Target, a RelE/ParE family toxin from an Acidobacteriota bacterium: MARVIKRVAAKRDLTDHFVFLGENASVDVARRFLHACNVSFQALAQMPELGAQRSFRNHRFSSVRAWPVKGFERYLIFYSPLTDGVEILRVIHGARDIERLFHFH

Starting binder, a nanobody: QVQLAETGGGLVQPGGARTLSCAASESVSNFLEMGWYRQAPGKPRELVAEITKRGRTYYGDSLKGRFTISRDNAANTVNLQMNNLAPEDTALYYCNAGLPRDGGLNNYWGQGTQVTVSS

Co-folded model of the target and the binder:
Amino acid sequence: MARVIKRVAAKRDLTDHFVFLGENASVDVARRFLHACNVSFQALAQMPELGAQRSFRNHRFSSVRAWPVKGFERYLIFYSPLTDGVEILRVIHGARDIERLFHFH
Amino acid sequence: QVQLAETGGGLVQPGGARTLSCAASESVSNFLEMGWYRQAPGKPRELVAEITKRGRTYYGDSLKGRFTISRDNAANTVNLQMNNLAPEDTALYYCNAGLPRDGGLNNYWGQGTQVTVSS
Repeated sequence: MARVIKRVAAKRDLTDHFVFLGENASVDVARRFLHACNVSFQALAQMPELGAQRSFRNHRFSSVRAWPVKGFERYLIFYSPLTDGVEILRVIHGARDIERLFHFH
Repeated sequence: QVQLAETGGGLVQPGGARTLSCAASESVSNFLEMGWYRQAPGKPRELVAEITKRGRTYYGDSLKGRFTISRDNAANTVNLQMNNLAPEDTALYYCNAGLPRDGGLNNYWGQGTQVTVSS
């Protein structure tokens, strides 16, 4: 069975998005977001090449792929294929999380 | 059913300023987020600015300090003030909005307004 490994940063991203959606939309929307993420993670684990390969200025991220969360397409899953699944690196809101991504150093 | 209409585009000289407005067919206070994206010919669409329901603002990295997004509840618009414009800012500017509806987050785009900065 294909594995889904989530980095600490990805788990933190999911929690932050859940809180944001719950406070600004509803708990129901936040729960559906987490469900949509989990469905997407399983799909990627079974077919790791689904996501578009991303070119970053830092070449150490050249193996990273991105995939939108179904129904929540402003949110992108950044992941790396594994031999038997995927590693989820981040779940990023394209507009709001650009500052967070740049300021984590 | 939500419609977004951009106004304020046109020709501007380098160093000039321009304000874009996005009117919505629904109260702008109902959206989780509204913002501006732009696309120059042959380039991917990129974030310019976003404002959330609670008033937090976010900007594309190269645009901080020159562009300001704001929401005008009385006029029912989201506005983008652009200062010190350069030819590189020439693009089709789109309004975008996210609305929590039907258990998801519905995404709406306007038709775009052209801003052209002539050298």

Residues are numbered sequentially along each chain, so the nanobody numbers do not follow an antibody scheme. The target belongs to a family of bacterial toxins that are normally held in check by a partner antitoxin.

The target site combines helix residues F20, L21, E23, N24, A25, V29 and R32, strand residues Y75 and H93, and loop residues G71, F72, R74, A95 and R96. It therefore offers greasy and aromatic patches close to several positively charged arginines. The starting binder has no reliable predicted placement on this surface. All structures and effects described here are computed by a prediction model, not measured, and real binding may differ.

Design 1: R54M + D102G

The first substitutions sit in two loops of the binder: R54 in CDR2 and D102 in CDR3. R54M trades a long, charged side chain for a greasy one, and D102G removes an acidic side chain altogether. With no trustworthy pose for the start, the old contacts of both residues are unknown.

The pair is predicted to be neutral, and the start remains the best design so far. The new pose is no more reliable, so the contacts offer no explanation.

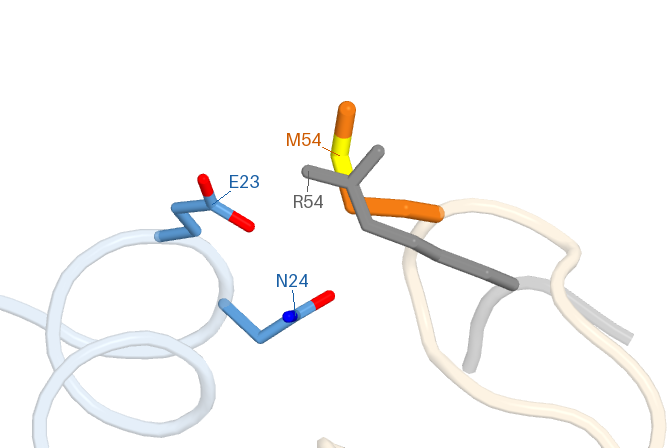
R54M beside target residues E23 and N24, with the old side chain in gray, the new one in orange and the target's residues in blue. Dashes in these pictures mark polar contacts in a single prediction; the text goes by what most predictions agree on, which may be fewer bonds.

Design 2: E33R + R54H

E33 lies in CDR1, and E33R reverses its charge from negative to positive. R54H replaces the CDR2 arginine with a smaller, ring-bearing side chain. Neither old residue has a dependable contact to report.

This design ranks worse than the start and is set aside. It too lacks a reliable pose. One possible reason is that an added positive charge at position 33 is poorly suited to a target site rich in arginine, but R54H changes at the same time.

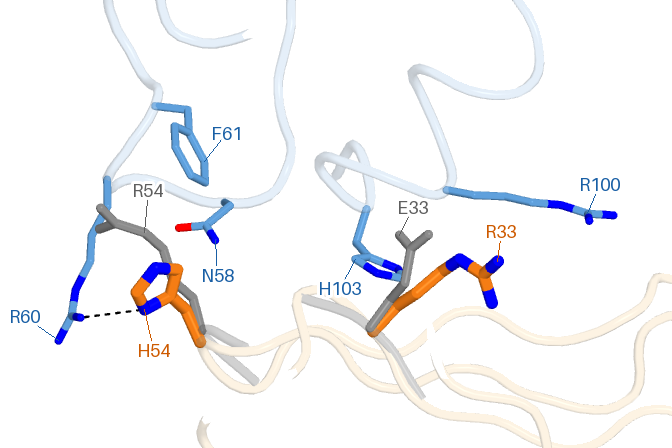
E33R and R54H, with the old binder laid onto the new pose, near target residues N58, R60, F61, R100 and H103.

Design 3: T52A + Y58W

Both substitutions fall in CDR2. T52A removes a small polar side chain, while Y58W exchanges one aromatic residue for a larger one. What T52 and Y58 touched in the start cannot be said with confidence.

The pair is predicted to be beneficial, and both substitutions are carried forward. A dependable placement now appears: A52 rests against the target's F20, and W58 lies against F20 and R96. Less polar side chains probably suit the surface around F20, though the two contributions are not separated.

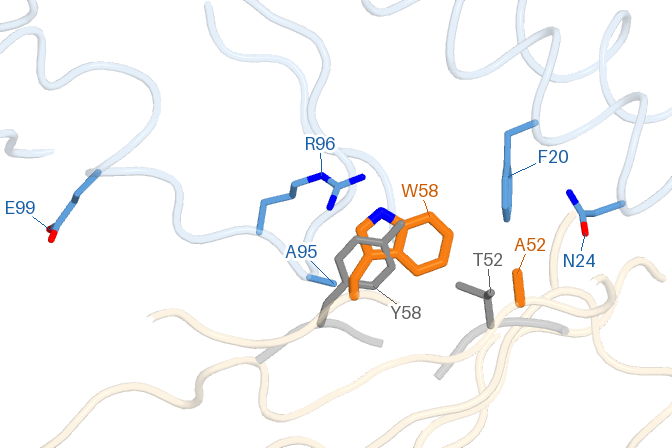
T52A and Y58W near target residues F20, N24, A95, R96 and E99.

Design 4: L32V + G104Q

L32, in CDR1, sits against the target's F20, N24 and A25. L32V keeps a greasy side chain but trims it. In CDR3, G104 makes only faint contact with G71 and F72, and G104Q gives that position a longer, polar side chain.

Together they are expected to enhance affinity, and both are kept. V32 holds all three of its predecessor's contacts, while Q104 settles against G71. Elsewhere, the side chain of R54 loses its hydrogen bond to the backbone of E23. The added reach at position 104 may help, but the pair is not tested apart.

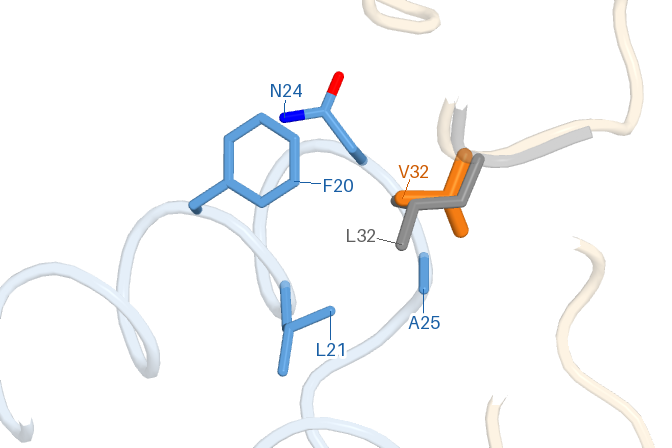
L32V near target residues F20, L21, N24 and A25.

Design 5: R54M + D102G + Q104R

R54M and D102G return in a changed binder, now joined by Q104R. R54 rests on the target's E23 and N24, and its backbone hydrogen-bonds to N24. D102 grazes R32, and Q104 lies against G71.

This design ranks better than the best design so far, and all three substitutions are carried forward. M54 keeps the backbone hydrogen bond and its packing on N24, but no longer packs on E23. G102 still only grazes R32, and R104 stays against G71. E50 loses its packing on R96, and P100 its packing on A25. These contacts do not explain the gain. Since R54M + D102G is neutral in the start, Q104R or the altered background may matter.

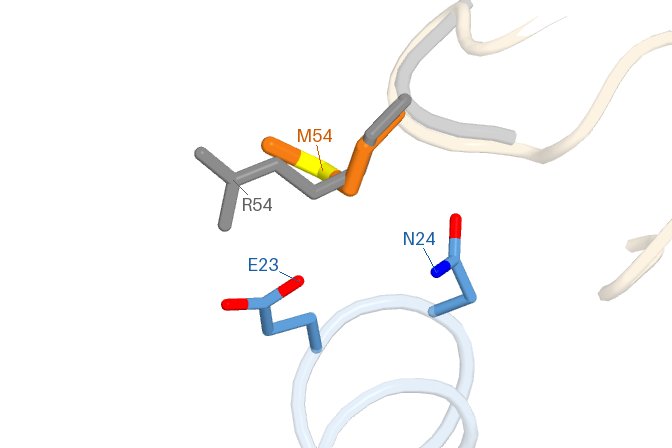
R54M beside target residues E23 and N24.

Design 6: P100A + N107F

Both positions are in CDR3. P100 packs on the target's V29, and P100A swaps a ring for a small side chain. N107 both hydrogen-bonds to R74 and packs on it; N107F replaces that polar side chain with a large aromatic one.

The pair is predicted to strengthen binding, and both substitutions stay. A100 still meets V29, and F107 still lies on R74, without the hydrogen bond. E33 and E50 also give up their salt bridges with R74. On contacts alone a loss might be expected, so the reason for the improvement remains open.

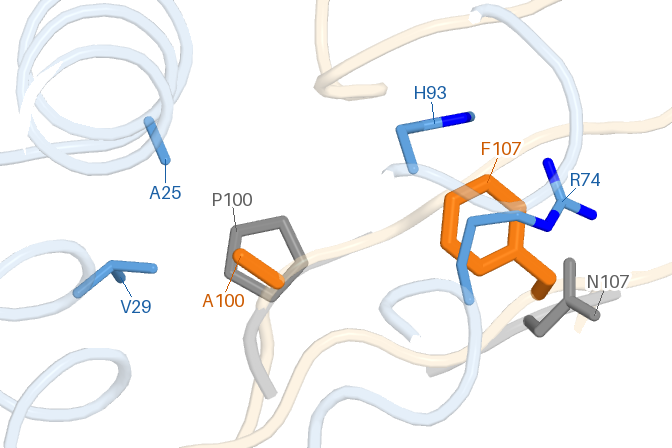
P100A and N107F near target residues A25, V29, R74 and H93.

Design 7: E50K + R104Y

E50, in CDR2, forms a salt bridge with the target's R96, and E50K reverses its charge. R104, in CDR3, packs on G71, and R104Y puts an aromatic ring in its place.

The combination is predicted to be strongly deleterious, so the best design so far is unchanged. No reliable pose survives to show new contacts. Lysine at position 50 would bring like charge toward R96, a plausible cause, although R104Y may contribute.

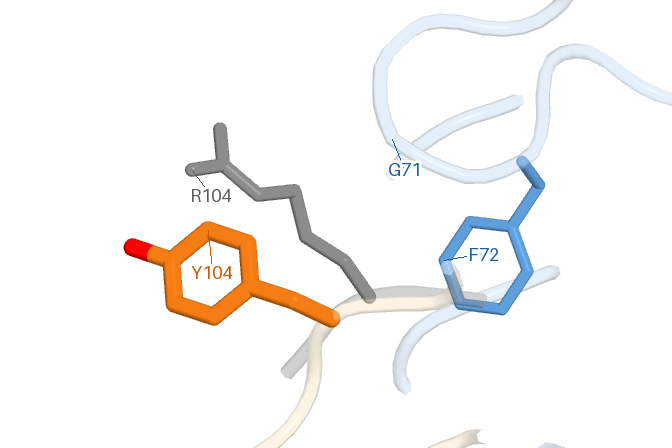
R104Y, laid onto the earlier design's pose, near target residues G71 and F72.

Design 8: A100Y + F107I

A100 packs on the target's V29, and F107 on R74. A100Y introduces a much larger aromatic side chain; F107I keeps a greasy one but gives up the ring.

The effect is predicted to be neutral, and neither substitution is adopted. Y100 reaches R32 and F72 as well as V29, while I107 remains against R74. E33 and E50 regain salt bridges with R74, but V32 loses A25. The added contacts bring no predicted advantage, and nothing in them shows why.

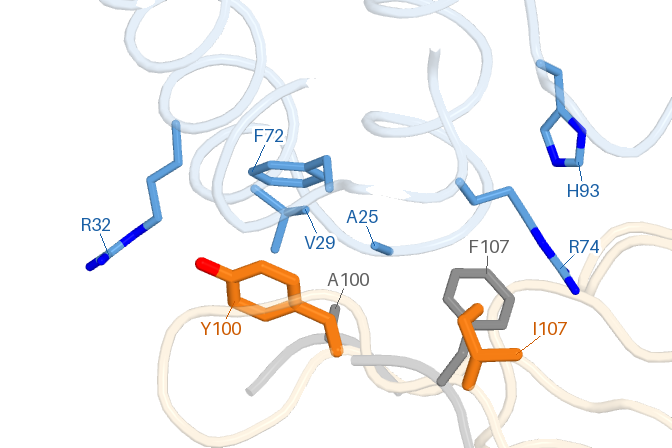
A100Y and F107I near target residues A25, V29, R32, F72, R74 and H93.

Design 9: E50T + G103D

E50T removes the negative charge that pairs with the target's R96. G103, in CDR3, lightly touches R32 and F72, and G103D adds an acidic side chain there.

Predicted binding is greatly weakened, and both substitutions are dropped. T50 finds no steady partner, and D103 packs against D28 and R32. The damage extends through CDR3: A100 leaves V29, R104 leaves G71 to sit near the like-charged R32, and L105 loses its backbone hydrogen bond with G71. Loss of the charge pairing at position 50 is a likely factor, but G103D cannot be cleared.

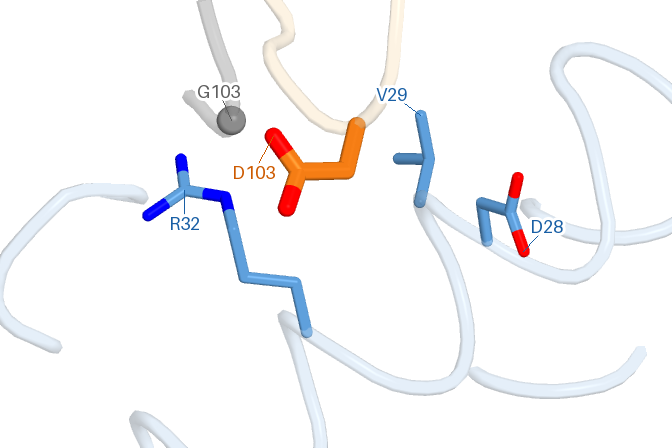
G103D near target residues D28, V29 and R32.

Design 10: E33A + N96R

E33 packs on the target's F20, hydrogen-bonds to H93 and forms a salt bridge with R96. E33A cuts it back to a small, uncharged side chain. N96, in CDR3, hydrogen-bonds to R74, and N96R places a positive charge there.

The pair is expected to reduce affinity severely, and the best design so far stands. The model no longer finds a dependable pose. Alanine cannot replace the charge pairing of E33, while arginine at position 96 may repel R74; either or both could be responsible.

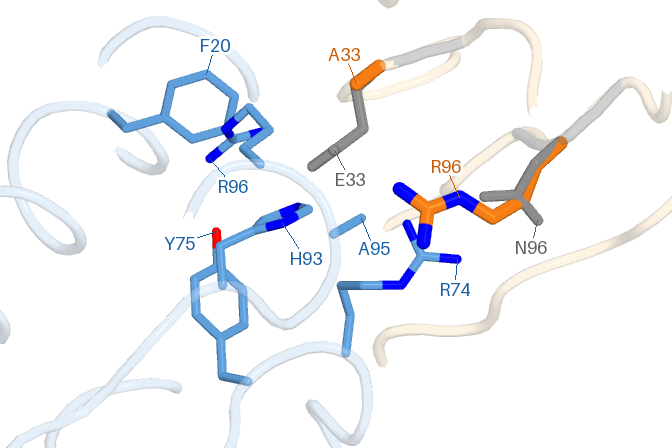
E33A and N96R, laid onto the earlier design's pose, near target residues F20, R74, Y75, H93, A95 and R96.

Design 11: K53R + F107N

K53, in CDR2, packs on the target's N24 and forms a backbone hydrogen bond to it. K53R preserves the positive charge. F107N restores the polar residue that position 107 had at the start, in place of the aromatic one lying on R74.

This design ranks about level with the best design so far, which is retained. R53 repeats both contacts with N24, and N107 still packs on R74. E33 and E50 regain their salt bridges with R74. The similarity of lysine and arginine probably explains the tolerance at position 53.

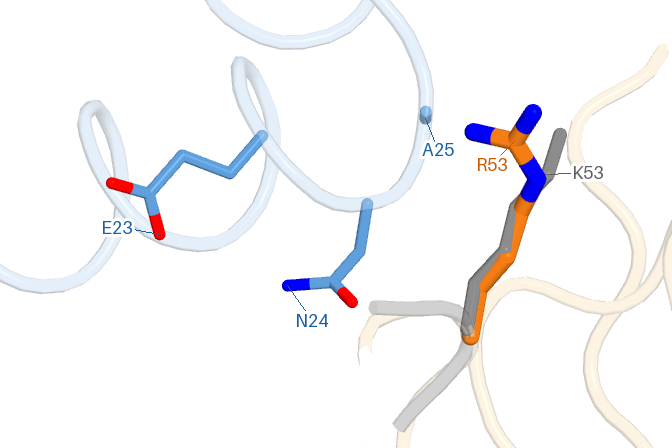
K53R near target residues E23, N24 and A25.

Design 12: W58F + F107L

W58 lies against the target's F20 and R96, and W58F substitutes a smaller aromatic ring. F107L keeps a greasy side chain facing R74, but without a ring.

No meaningful change in affinity is expected, and the substitutions are not carried forward. F58 stays on F20 but loses R96, while L107 remains on R74. L47 now meets A95, and E33 and E50 again form salt bridges with R74. An aromatic side chain of either size appears able to serve F20.

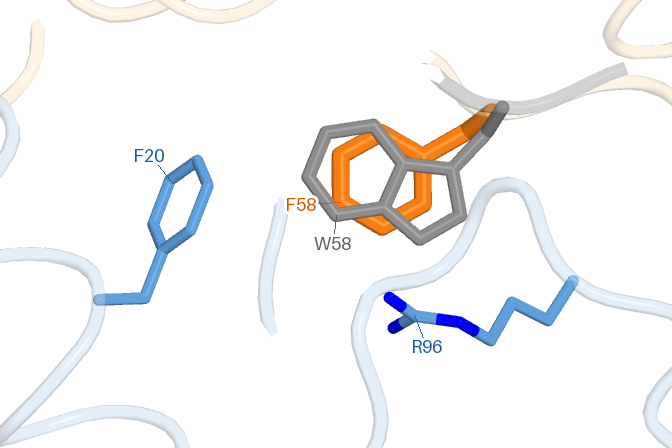
W58F near target residues F20 and R96.

Design 13: A52Q + K53Y + G103K

A52 packs on the target's F20, K53 holds N24 through packing and a backbone hydrogen bond, and G103 brushes R32 and F72. A52Q adds a longer polar side chain, K53Y swaps charge for an aromatic ring, and G103K adds a positive charge.

The trio is predicted to be highly deleterious and is rejected. It leaves no trustworthy pose. Lysine at position 103 may be repelled by R32, but any of the three substitutions could be at fault.

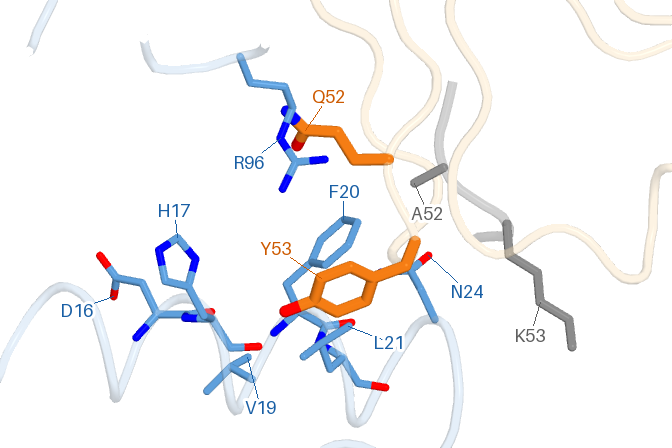
A52Q and K53Y, laid onto the earlier design's pose, near target residues D16, H17, V19, F20, L21, N24 and R96.

Design 14: N96L + L105R

N96 hydrogen-bonds to the target's R74, and N96L removes that polar side chain. L105, also in CDR3, packs on F72 and shares a backbone-to-backbone hydrogen bond with G71. L105R turns its greasy side chain into a long, charged one.

This design ranks far worse, and the best design so far remains in place. No dependable contacts are left at either position. A charged side chain is probably a poor substitute for leucine against F72, though the loss of N96 may also count.

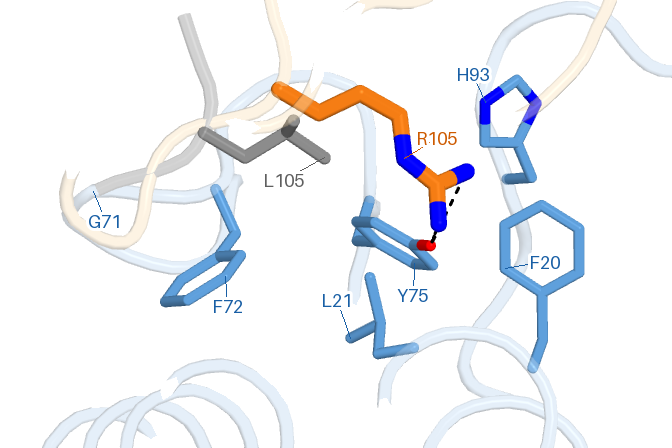
L105R near target residues F20, L21, G71, F72, Y75 and H93.

Design 15: E33D + R104Q

E33 meets the target's F20, H93 and R96, the last through a salt bridge. E33D keeps the negative charge on a shorter side chain. R104Q returns the CDR3 position to glutamine, giving up the positive charge next to G71.

The two are predicted to weaken binding sharply, and neither is kept. D33 only skims F20, H93 and R96, whereas Q104 still packs on G71. The shorter acid probably reaches its partners less well, making E33D the likelier cause, though not a proven one.

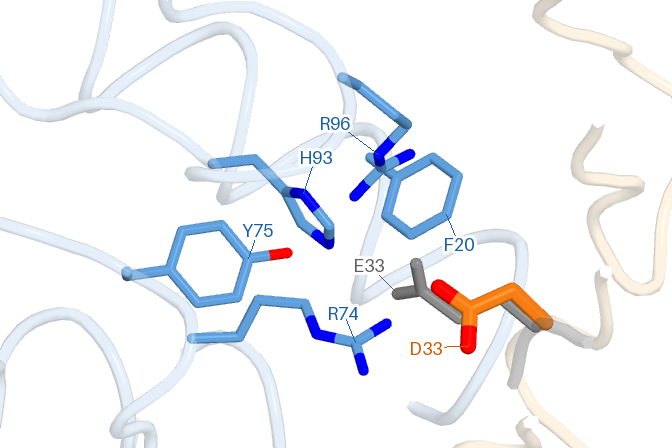
E33D near target residues F20, R74, Y75, H93 and R96.

Design 16: L105R + F107H

L105R is tried again, now with F107H. L105 packs on the target's F72 and bonds with G71 backbone to backbone, while F107 lies on R74. F107H replaces a greasy ring with a more polar one.

The result is predicted to be severely deleterious, and the best design so far is kept. Neither new residue has a reliable placement. The likely mismatch between a charged residue 105 and F72 fits this outcome as well, but the share due to F107H is unknown.

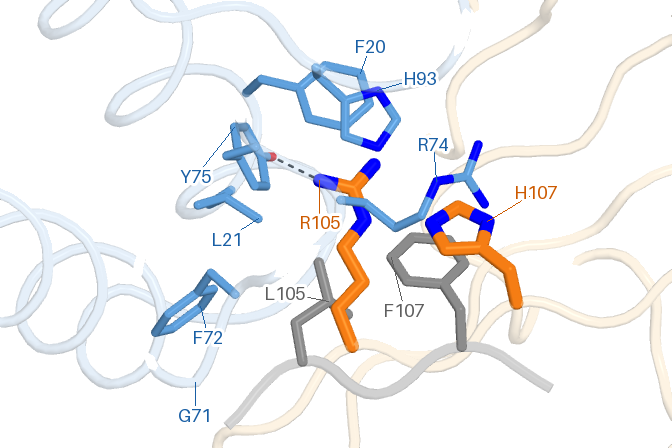
L105R and F107H near target residues F20, L21, G71, F72, R74, Y75 and H93.

Final design

Design 6 is the overall best and ranks far better than the start. It carries L32V, T52A, R54M, Y58W, P100A, D102G, G104R and N107F, and its predicted interface is confident.

Final binder: QVQLAETGGGLVQPGGARTLSCAASESVSNFVEMGWYRQAPGKPRELVAEIAKMGRTWYGDSLKGRFTISRDNAANTVNLQMNNLAPEDTALYYCNAGLARGGRLNFYWGQGTQVTVSS

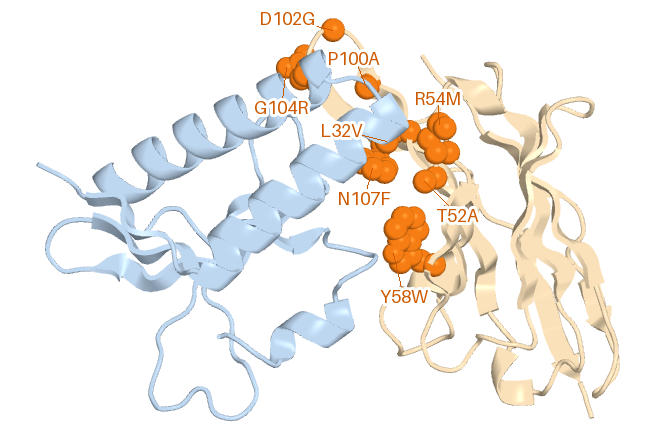
The whole final complex, with the target in pale blue, the binder in pale orange and the side chains that differ from the start shown as orange spheres.

What this target wants from a binder

The predictions favor a binder that pairs acids with the target's arginines and lays greasy side chains on its nonpolar patches. Glutamates at 33 and 50 both engage R96. Every replacement tried at either position ranks worse, even aspartate at 33, so keeping both is the safer choice, although each was changed alongside something else.

Around F20, the predictions favor a small greasy residue at 32, alanine at 52 and an aromatic one at 58, where tryptophan and phenylalanine seem interchangeable. Positions 53 and 54 hold N24 partly through their backbones; lysine or arginine suits 53, and methionine is accepted at 54.

In CDR3, leucine at 105 appears important beside F72 and G71, and arginine there is best avoided. Asparagine at 96 is worth keeping for R74, though its replacements were never tested alone. Position 100 accepts alanine or tyrosine against V29. Position 107 tolerates phenylalanine, isoleucine, leucine or asparagine over R74, while histidine remains doubtful. Arginine at 104 sits well against G71, and glutamine can make the same contact. Glycine at 103 is the cautious choice, since both charged replacements appear only in designs that rank far worse.

Unchanged framework residues help too: Y37 meets R74 and A95, and L47 packs on R96. Above all, the predictions advise against placing new positive charge near the target's arginines or giving up the acids that pair with them.